# Substitutions in an antibody against an Aerococcus ABM domain protein

The target is an ABM domain-containing protein from Aerococcus.

Target sequence: MFVILQKITTEAEHTEDVIKKLGDREIITEQDGFVDMSVLKGEEQEDGKDVIFVIGRWENKDAWAAWEASDKRDQPNDPDKAEIVSMTAGKFDSQVILESK

Starting antibody Fv, numbered sequentially along each chain: VH: DVQLQESGPSLVKPSQTLSLTCSVTGDSVSKKSWSWIRKFPGNRLEYMGYVSYEGNTLYNPSLKSRISITRDTSKNQYYLDLNSVTTEDTATYYCANLRLAYWGQGTLVTVSA VL: DIVLTQSPATLSVTPGNSVSLSCRASQSVAFYLHWYQQKSHESPRLLIKFADDLESGIPSRFSGSGSGTDFTLSINSVETEDFGMYFCQQDLTQPYTFGGGTKLEIK

Predicted starting complex, target first:
């Protein structure tokens, strides 16, 4: 499975709106090979700012690349730079190494 | 196979409106988002804006009062209008898709009296 | 606006040698950094997308690396057809921006 991990830093007043806008991106669920997307909220702030992580899971890298190269990646309600202090991201191959019975 | 071709005047007088057409073949204008880019003398590239597959536009703030990007799905074309041009608008103008993977050949537009 | 600073402005190389071109962003663009080649009298050609993904049809001597603010385009064993301008471009934050370019020329 292919994973995109994003780290997003937000001013606290914008965090819930950013999460809502990420969830409003239903068009991504129509993309072949999309598995799911999760948001992890940090319990503590960094330098007075909220930190969230977004985990996007894809069946393979090619499915992710087709999405990222598409025109659908930009949506009208996407969080803008006024709502996000910073964002970094990484590309990962993932595997399940322990699984519940 | 997607092909883009710019057309329009090569010479425009100051204060006039620069109007260019991009003709698209091999794909539907209504199914994709389309950009305009220009290259100034001296190799500086500027992203001008786009029209989305839904018909929405986004313009570079440096141009927002002067720029208009429109499309005509029946002709499979999209357009650039740049109002009130000056000699500083002299550039090679390119049409391209939103992701800038496919570019037209470019057309040089000179703004001079 | 995100400023992309490319260095060096001009790079002279003998064919067969390898080179690296730098692009630095004024703030993080994550991996939304793309590389273009523009030869004389041609339109820009996409070489590398998403920092390190080689575009289909581009020779494997081209590669990209980096994330965040520091990015590198590498050309292993430069060929005569590789001479021209190279631009980086970001599409994370509107307005999208280009670097000032690096001219690759024969030594």
């Amino acid at each position: 499975m292919f994973v995109i991990l994003q780290k997003i830093t937000t001013e606290a007043e914008h965090t819930e709106d950013v999460i809502k806008k990420l969830g409003d991106r239903e068009i991504i669920t129509e993309q072949d090979g999309f598995v799911d997307m999760s948001v992890l909220k940090g319990e503590e702030q960094e330098d007075g700012k909220d930190v969230i992580f977004v985990i996007g899971r894809w069946e393979n890298k090619d499915a992710w690349a087709a999405w990222e190269a598409s025109d659908k990646r930009d949506q009208p309600n996407d969080p803008d730079k006024a709502e996000i202090v910073s964002m970094t991201a990484g590309k990962f191959d993932s595997q399940v190494i322990l699984e519940s019975k | 196979d997607v092909q883009l071709q710019e057309s329009g005047p090569s010479l425009v007088k100051p204060s006039q409106t620069l109007s260019l057409t991009c003709s698209v073949t091999g794909d539907s204008v209504s199914k994709k988002s389309w950009s305009w880019i220009r290259k100034f003398p001296g190799n500086r590239l500027e992203y001008m804006g786009y029209v989305s597959y839904e018909g929405n536009t986004l313009y570079n703030p440096s141009l927002k009062s002067r720029i208009s990007i429109t499309r005509d799905t029946s002709k499979n074309q999209y357009y650039l209008d740049l109002n009130s041009v000056t000699t500083e608008d002299t550039a090679t103008y390119y049409c391209a898709n939103l992701r800038l993977a496919y570019w037209g050949q470019g057309t040089l537009v000179t703004v001079s009296a | 606006d995100i400023v992309l600073t490319q260095s060096p402005a001009t790079l002279s190389v003998t064919p067969g040698n390898s080179v690296s071109l730098s692009c630095r962003a004024s703030q993080s663009v994550a991996f939304y950094l793309h590389w273009y080649q523009q030869k004389s009298h041609e339109s820009p050609r996409l070489l590398i997308k998403f920092a390190d993904d080689l575009e289909s049809g581009i020779p494997s001597r081209f590669s990209g690396s980096g994330s965040g603010t520091d990015f590198t385009l590498s050309i292993n064993s430069v060929e005569t057809e590789d001479f021209g301008m190279y631009f980086c471009q970001q599409d994370l934050t509107q307005p999208y921006t280009f670097g000032g370019g690096t001219k690759l020329e024969i030594k």

All structures and binding effects described here are predicted by computer and have not been measured in a laboratory.

1. The first design combines heavy E54D and R99K. Heavy Glu54 has no stable contact with the target, while heavy Arg99 rests against target Ala69 and forms a salt bridge with Asp74, close to the like-charged Arg73. Predicted binding is essentially unchanged, so the starting antibody remains the current lead. Although the pose shifts, heavy Lys99 keeps the same partners and Asp54 still has none. Preserving both charges probably explains the neutral result.

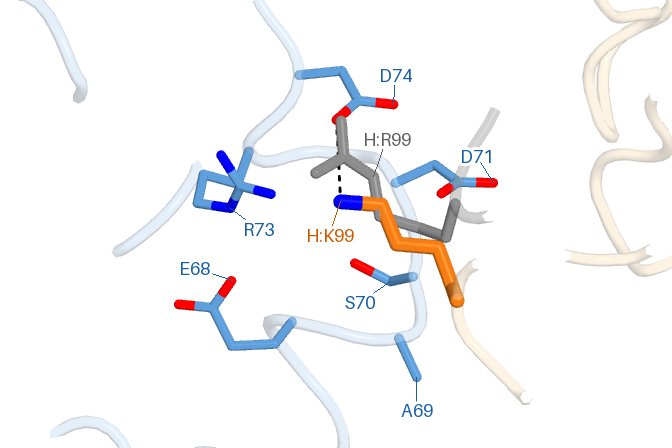
Heavy R99K beside target Ala69, Arg73 and Asp74, with the old side chain in gray, the new one in orange and target residues in blue. In every panel, a dashed line is a polar contact in that particular model; the description keeps to bonds found in a majority of the models.

2. Light Y32W and Y96W enlarge two aromatic residues. Light Tyr32 hydrogen-bonds to target Glu68 and lies against Glu68 and Arg73; light Tyr96 hydrogen-bonds to target Asp74. The design ranks higher and becomes the current lead. Light Trp32 keeps the Glu68 bond and trades Arg73 for target Met87 and Ala89, while light Trp96 touches Asp74 without the hydrogen bond. Covering more nonpolar surface may account for the gain, though neither substitution is tested alone.

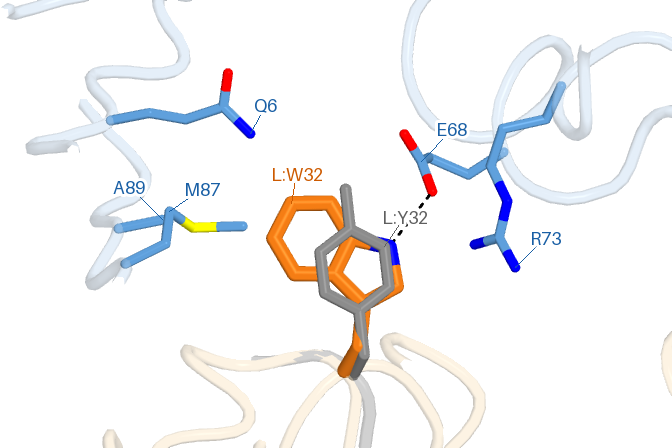
Light Y32W with target Glu68, Arg73, Met87 and Ala89.

3. Next come heavy Y50N and light F31P. Heavy Tyr50 only grazes target Asp74, whereas light Phe31, in CDR-L1, sits against target Ile4, Trp64, Ala89, Gly90 and Lys91. The pair is predicted to weaken binding greatly and is dropped. Heavy Asn50 makes no lasting contact, light Pro31 reaches only Trp64 and Lys91, and light Ser28 and Ala30 lose their hold on target Met87. Proline probably leaves this largely nonpolar patch underfilled and may also distort the loop.

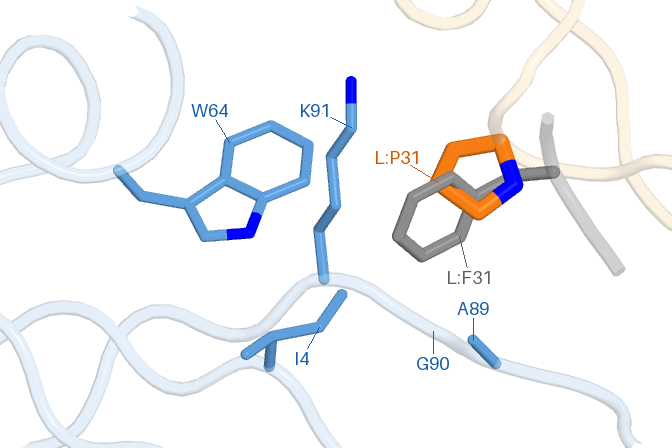
Light F31P with target Ile4, Trp64, Ala89, Gly90 and Lys91.

4. Heavy K31F accompanies light W32D. Heavy Lys31 just brushes target Asp71, and light Trp32 contacts target Glu68, Met87 and Ala89. This design ranks far lower, leaving the current lead in place. No reliable bound structure emerges, so the new contacts are unknown. A plausible reason is that aspartate removes a broad aromatic surface and brings a negative charge toward target Glu68.

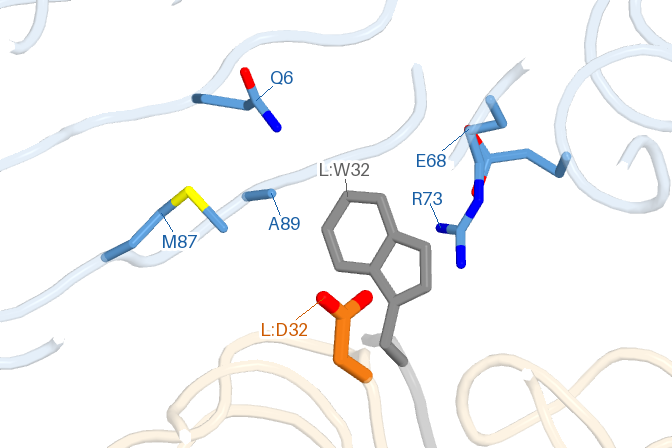
Light W32D with target Glu68, Arg73, Met87 and Ala89.

5. A single substitution, heavy K32E, reverses the charge of a CDR-H1 lysine that lightly touches target Asp71. It is predicted to weaken binding and is not kept. Heavy Glu32 finds no steady partner, heavy Ser33 now bonds to Asp71 through its side chain instead of its backbone, and light Trp96 loses contact with target Asp74. Repulsion from these aspartates is a likely cause, since charge can act even without close contact.

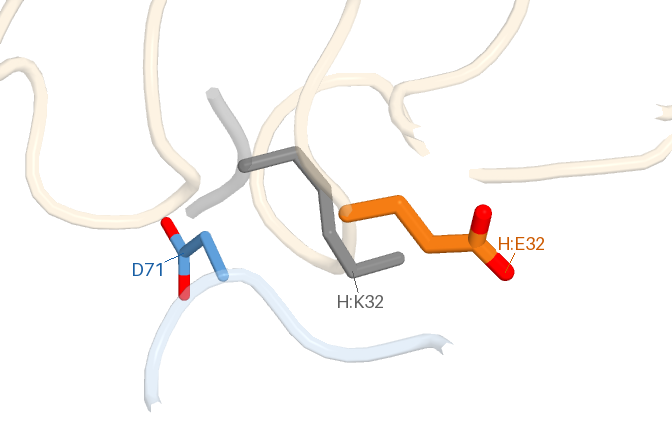
Heavy K32E with target Asp71.

6. Light F50N and D53H both alter CDR-L2. Light Phe50 lies against target Trp64 and Glu68, with its backbone bonded to Lys91; light Asp53 forms salt bridges with target Lys61 and Lys91. The design ranks far lower and is set aside. Light Asn50 gains a hydrogen bond to Glu68 but loses Trp64 and Lys91, and light His53 scarcely reaches Lys61. The new bond apparently cannot replace the aromatic packing and charge pairing.

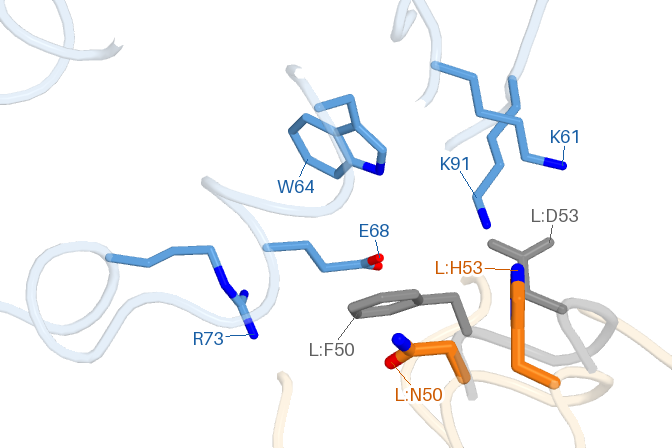
Light F50N and D53H with target Lys61, Trp64, Glu68 and Lys91.

7. Light A30S and F50Y each add a hydroxyl group. Light Ala30 sits against target Met87, Thr88 and Ala89, and light Phe50 against target Trp64 and Glu68. Binding is predicted to weaken sharply, so the current lead stands. Both residues keep their contacts and add hydrogen bonds to the target backbone, light Ser30 at Ala89 and light Tyr50 at Glu68. These contacts do not explain the loss. Stripping water from the hydroxyls may cost more than the new bonds return.

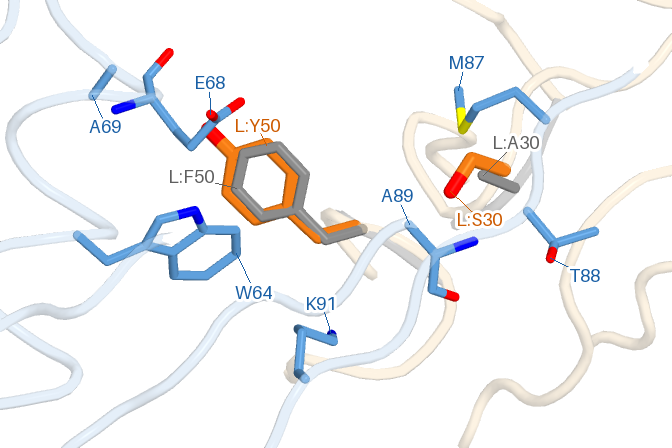
Light F50Y and A30S with target Trp64, Glu68, Met87, Thr88 and Ala89.

8. Light T93W replaces a CDR-L3 threonine that has no stable contact with the target. The substitution is predicted to strengthen binding, and this design becomes the current lead. Light Trp93 spreads across target Asp80, Lys81, Ile84 and Met87. Light Ala30 and Trp32 give up their contacts with Met87, and light Trp96 its contact with target Asp74, but the newly covered surface seems to outweigh these losses. Here the gain belongs to one substitution.

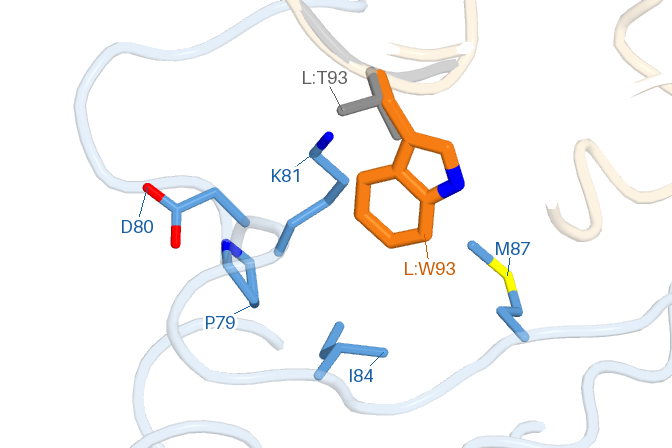
Light T93W with target Pro79, Asp80, Lys81, Ile84 and Met87.

9. Heavy Y53F is paired with light F31R. Heavy Tyr53, in CDR-H2, leans on target Asp71 and Lys72, and light Phe31 covers the patch around target Ile4 and Trp64. The design ranks far lower and is discarded. Its bound arrangement is too uncertain to assign contacts. Arginine may be poorly suited to a nonpolar patch bordered by target Lys91, although the missing tyrosine hydroxyl could also matter.

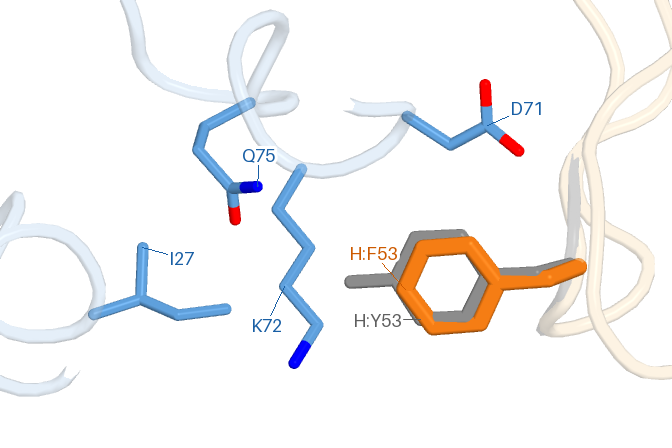
Heavy Y53F, overlaid on the earlier design's pose, with target Ile27, Asp71, Lys72 and Gln75.

10. Light F31M and D53E change the ring that meets target Ile4 and Trp64 and the acid that pairs with target Lys61 and Lys91. Together they are predicted to weaken binding greatly, and neither is carried forward. Light Met31 and Glu53 retain all the earlier partners, so the contacts offer no explanation. More flexible side chains may fit less snugly or lose more freedom on binding.

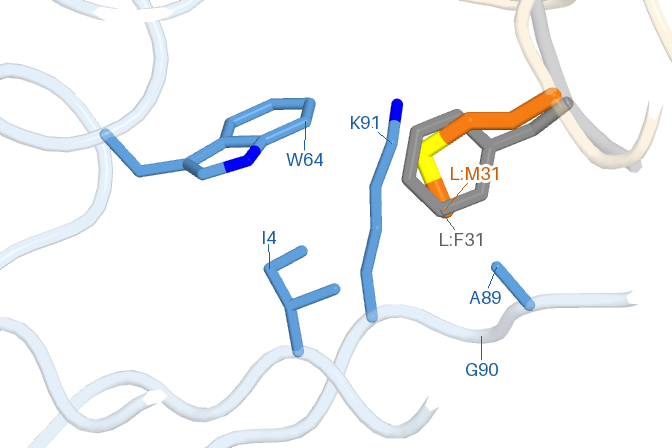
Light F31M with target Ile4, Trp64, Ala89, Gly90 and Lys91.

11. This design introduces heavy S33N and L100R. Heavy Ser33 touches target Asp71 and bonds to it through its own backbone, while heavy Leu100, in CDR-H3, has no steady partner. The design ranks higher and takes over as the current lead. Heavy Asn33 adds a hydrogen bond to the Asp71 backbone, and heavy Arg100 forms a salt bridge with its side chain. Heavy Asn97 also bonds to Asp71 and heavy Tyr53 to target Gln75, though heavy Leu98 loses contact. The richer polar network is the likely benefit, with each substitution's share unresolved.

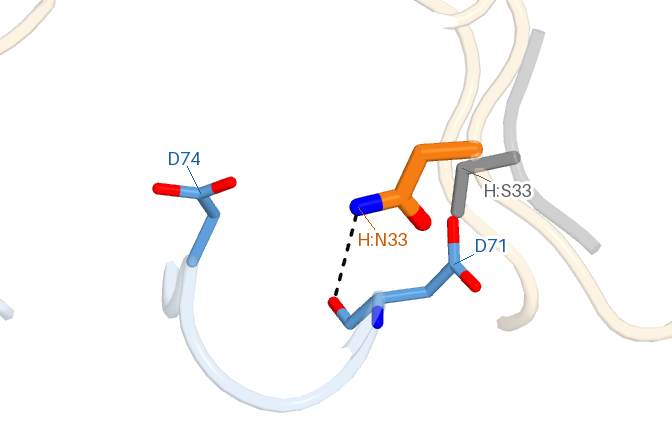
Heavy S33N with target Asp71 and Asp74.

12. Heavy Y53W and light S28T add bulk at separate sites. Heavy Tyr53 contacts target Asp71 and Lys72 and bonds to Gln75; light Ser28 bonds to the backbone of target Met87. The result ranks lower, and the current lead is retained. Light Thr28 keeps its bond and adds packing against Met87, but heavy Trp53 loses the Gln75 bond. A hydrogen bond from light Gln27 to target Lys81 also disappears, as does the contact of light Trp93 with target Asp80. These losses may together outweigh the extra packing.

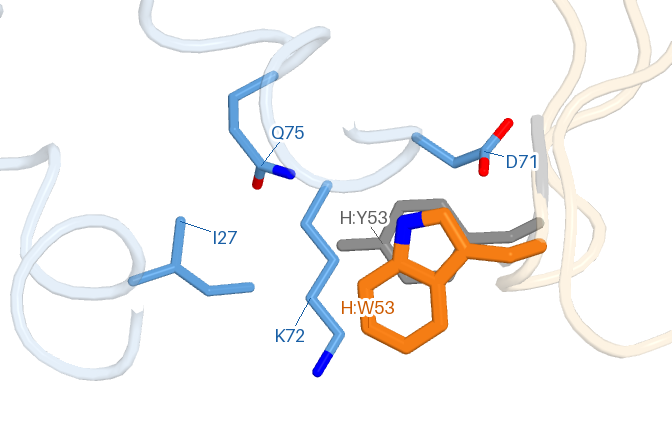
Heavy Y53W with target Ile27, Asp71, Lys72 and Gln75.

13. Light F31M returns, now with light D53S. In the current lead, light Phe31 still covers the patch around target Trp64, and light Asp53 bridges target Lys61 and Lys91. Predicted binding weakens sharply, and the design is dropped. Light Met31 misses target Gly90, light Ser53 hardly touches the lysines, and heavy Arg100 loses its salt bridge with target Asp71. Lost charge pairing probably contributes, but design 10 fares badly with the bridges intact, which also casts suspicion on methionine.

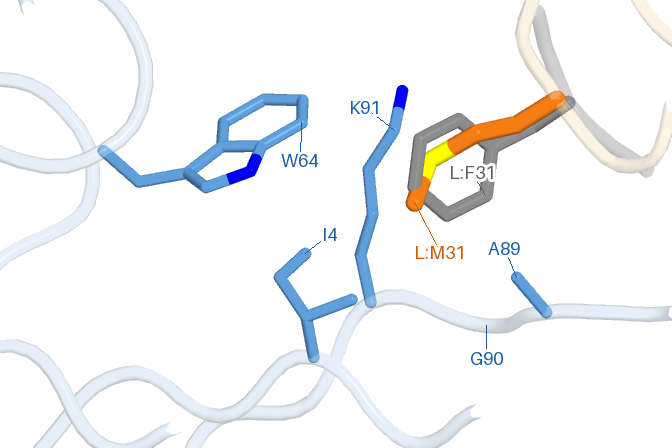
Light F31M among target Ile4, Trp64, Ala89, Gly90 and Lys91.

14. Light F50M and L92R replace the phenylalanine against target Trp64 and Glu68 and the leucine against target Met87. The design ranks far lower and is not pursued. Both new residues keep those contacts, and light Arg92 adds a salt bridge with target Asp78. On the heavy chain, however, Lys32, Asn33 and Arg99 each lose an interaction with target Asp71 or Asp74. The local contacts do not explain the drop; losing the flat ring or loosening the heavy chain's fit may be responsible.

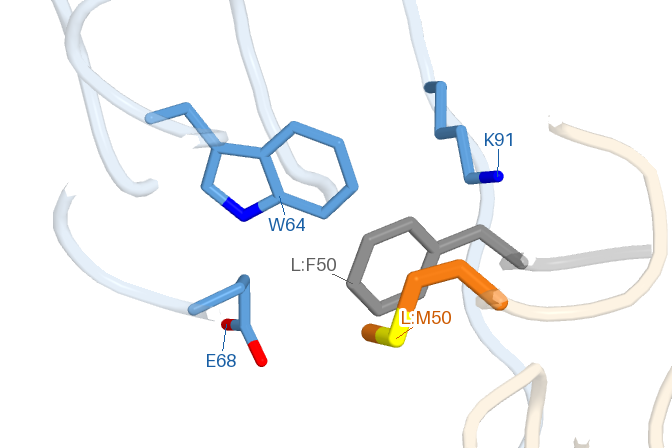
Light F50M with target Trp64, Glu68 and Lys91.

15. Heavy K32A and N97K both change partners of target Asp71, which heavy Lys32 rests against and heavy Asn97 hydrogen-bonds to. The pair is predicted to weaken binding, so the current lead stays. Heavy Ala32 and Lys97 only skim Asp71, and heavy Tyr53 loses its bond to target Gln75. This suggests that a nearby positive charge is no replacement for well-placed contacts.

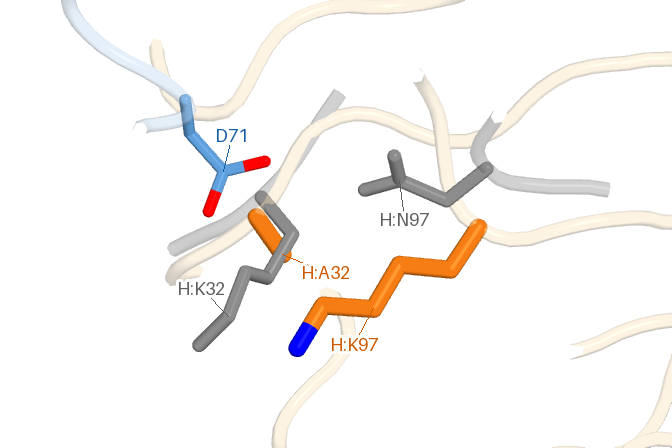
Heavy K32A and N97K with target Asp71.

The best design overall is design 11, which carries light Y32W, T93W and Y96W with heavy S33N and L100R. It ranks far higher than the starting antibody, and its interface is predicted with confidence.

Final sequence: VH: DVQLQESGPSLVKPSQTLSLTCSVTGDSVSKKNWSWIRKFPGNRLEYMGYVSYEGNTLYNPSLKSRISITRDTSKNQYYLDLNSVTTEDTATYYCANLRRAYWGQGTLVTVSA VL: DIVLTQSPATLSVTPGNSVSLSCRASQSVAFWLHWYQQKSHESPRLLIKFADDLESGIPSRFSGSGSGTDFTLSINSVETEDFGMYFCQQDLWQPWTFGGGTKLEIK

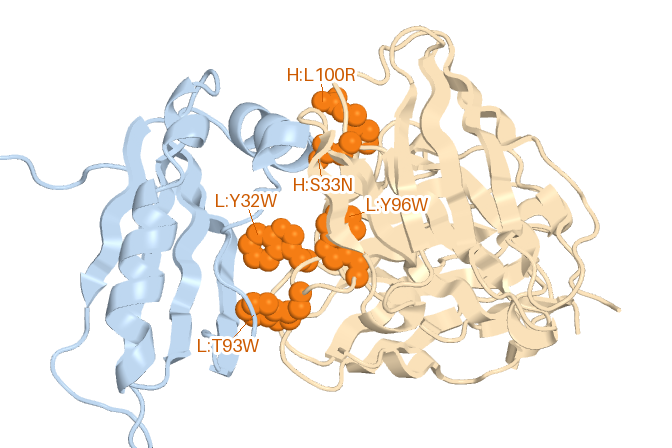
The final complex, with the target in pale blue, the antibody in pale orange and side chains that differ from the start as orange spheres.

The predictions favor a light chain that lays aromatic rings on the target's nonpolar surface. Light Phe31 covers target Ile4, Trp64 and Ala89, and light Phe50 lies against target Trp64 and Glu68. Light Trp32 combines packing with a bond to target Glu68, and light Trp96 meets target Asp74. Light Trp93, the only gain traced to a single substitution, extends the interface over target Asp80, Lys81, Ile84 and Met87. Short acidic side chains at light 52 and 53 complement target Lys61 and Lys91.

On the heavy chain, the predictions favor polar and positive residues around the target's aspartates: heavy Lys32, Asn33, Asn97 and Arg100 at target Asp71, and a basic residue at heavy 99 for target Asp74. Heavy Tyr53 adds a hydrogen bond to target Gln75.

They disfavor an acid at heavy 32, and probably at light 32. Every design that replaces light Phe31, Phe50 or Asp53 ranks far lower, although each carries two substitutions, so the individual costs are uncertain. These positions are best left alone, as even conservative replacements that keep the same partners come with much weaker predicted binding.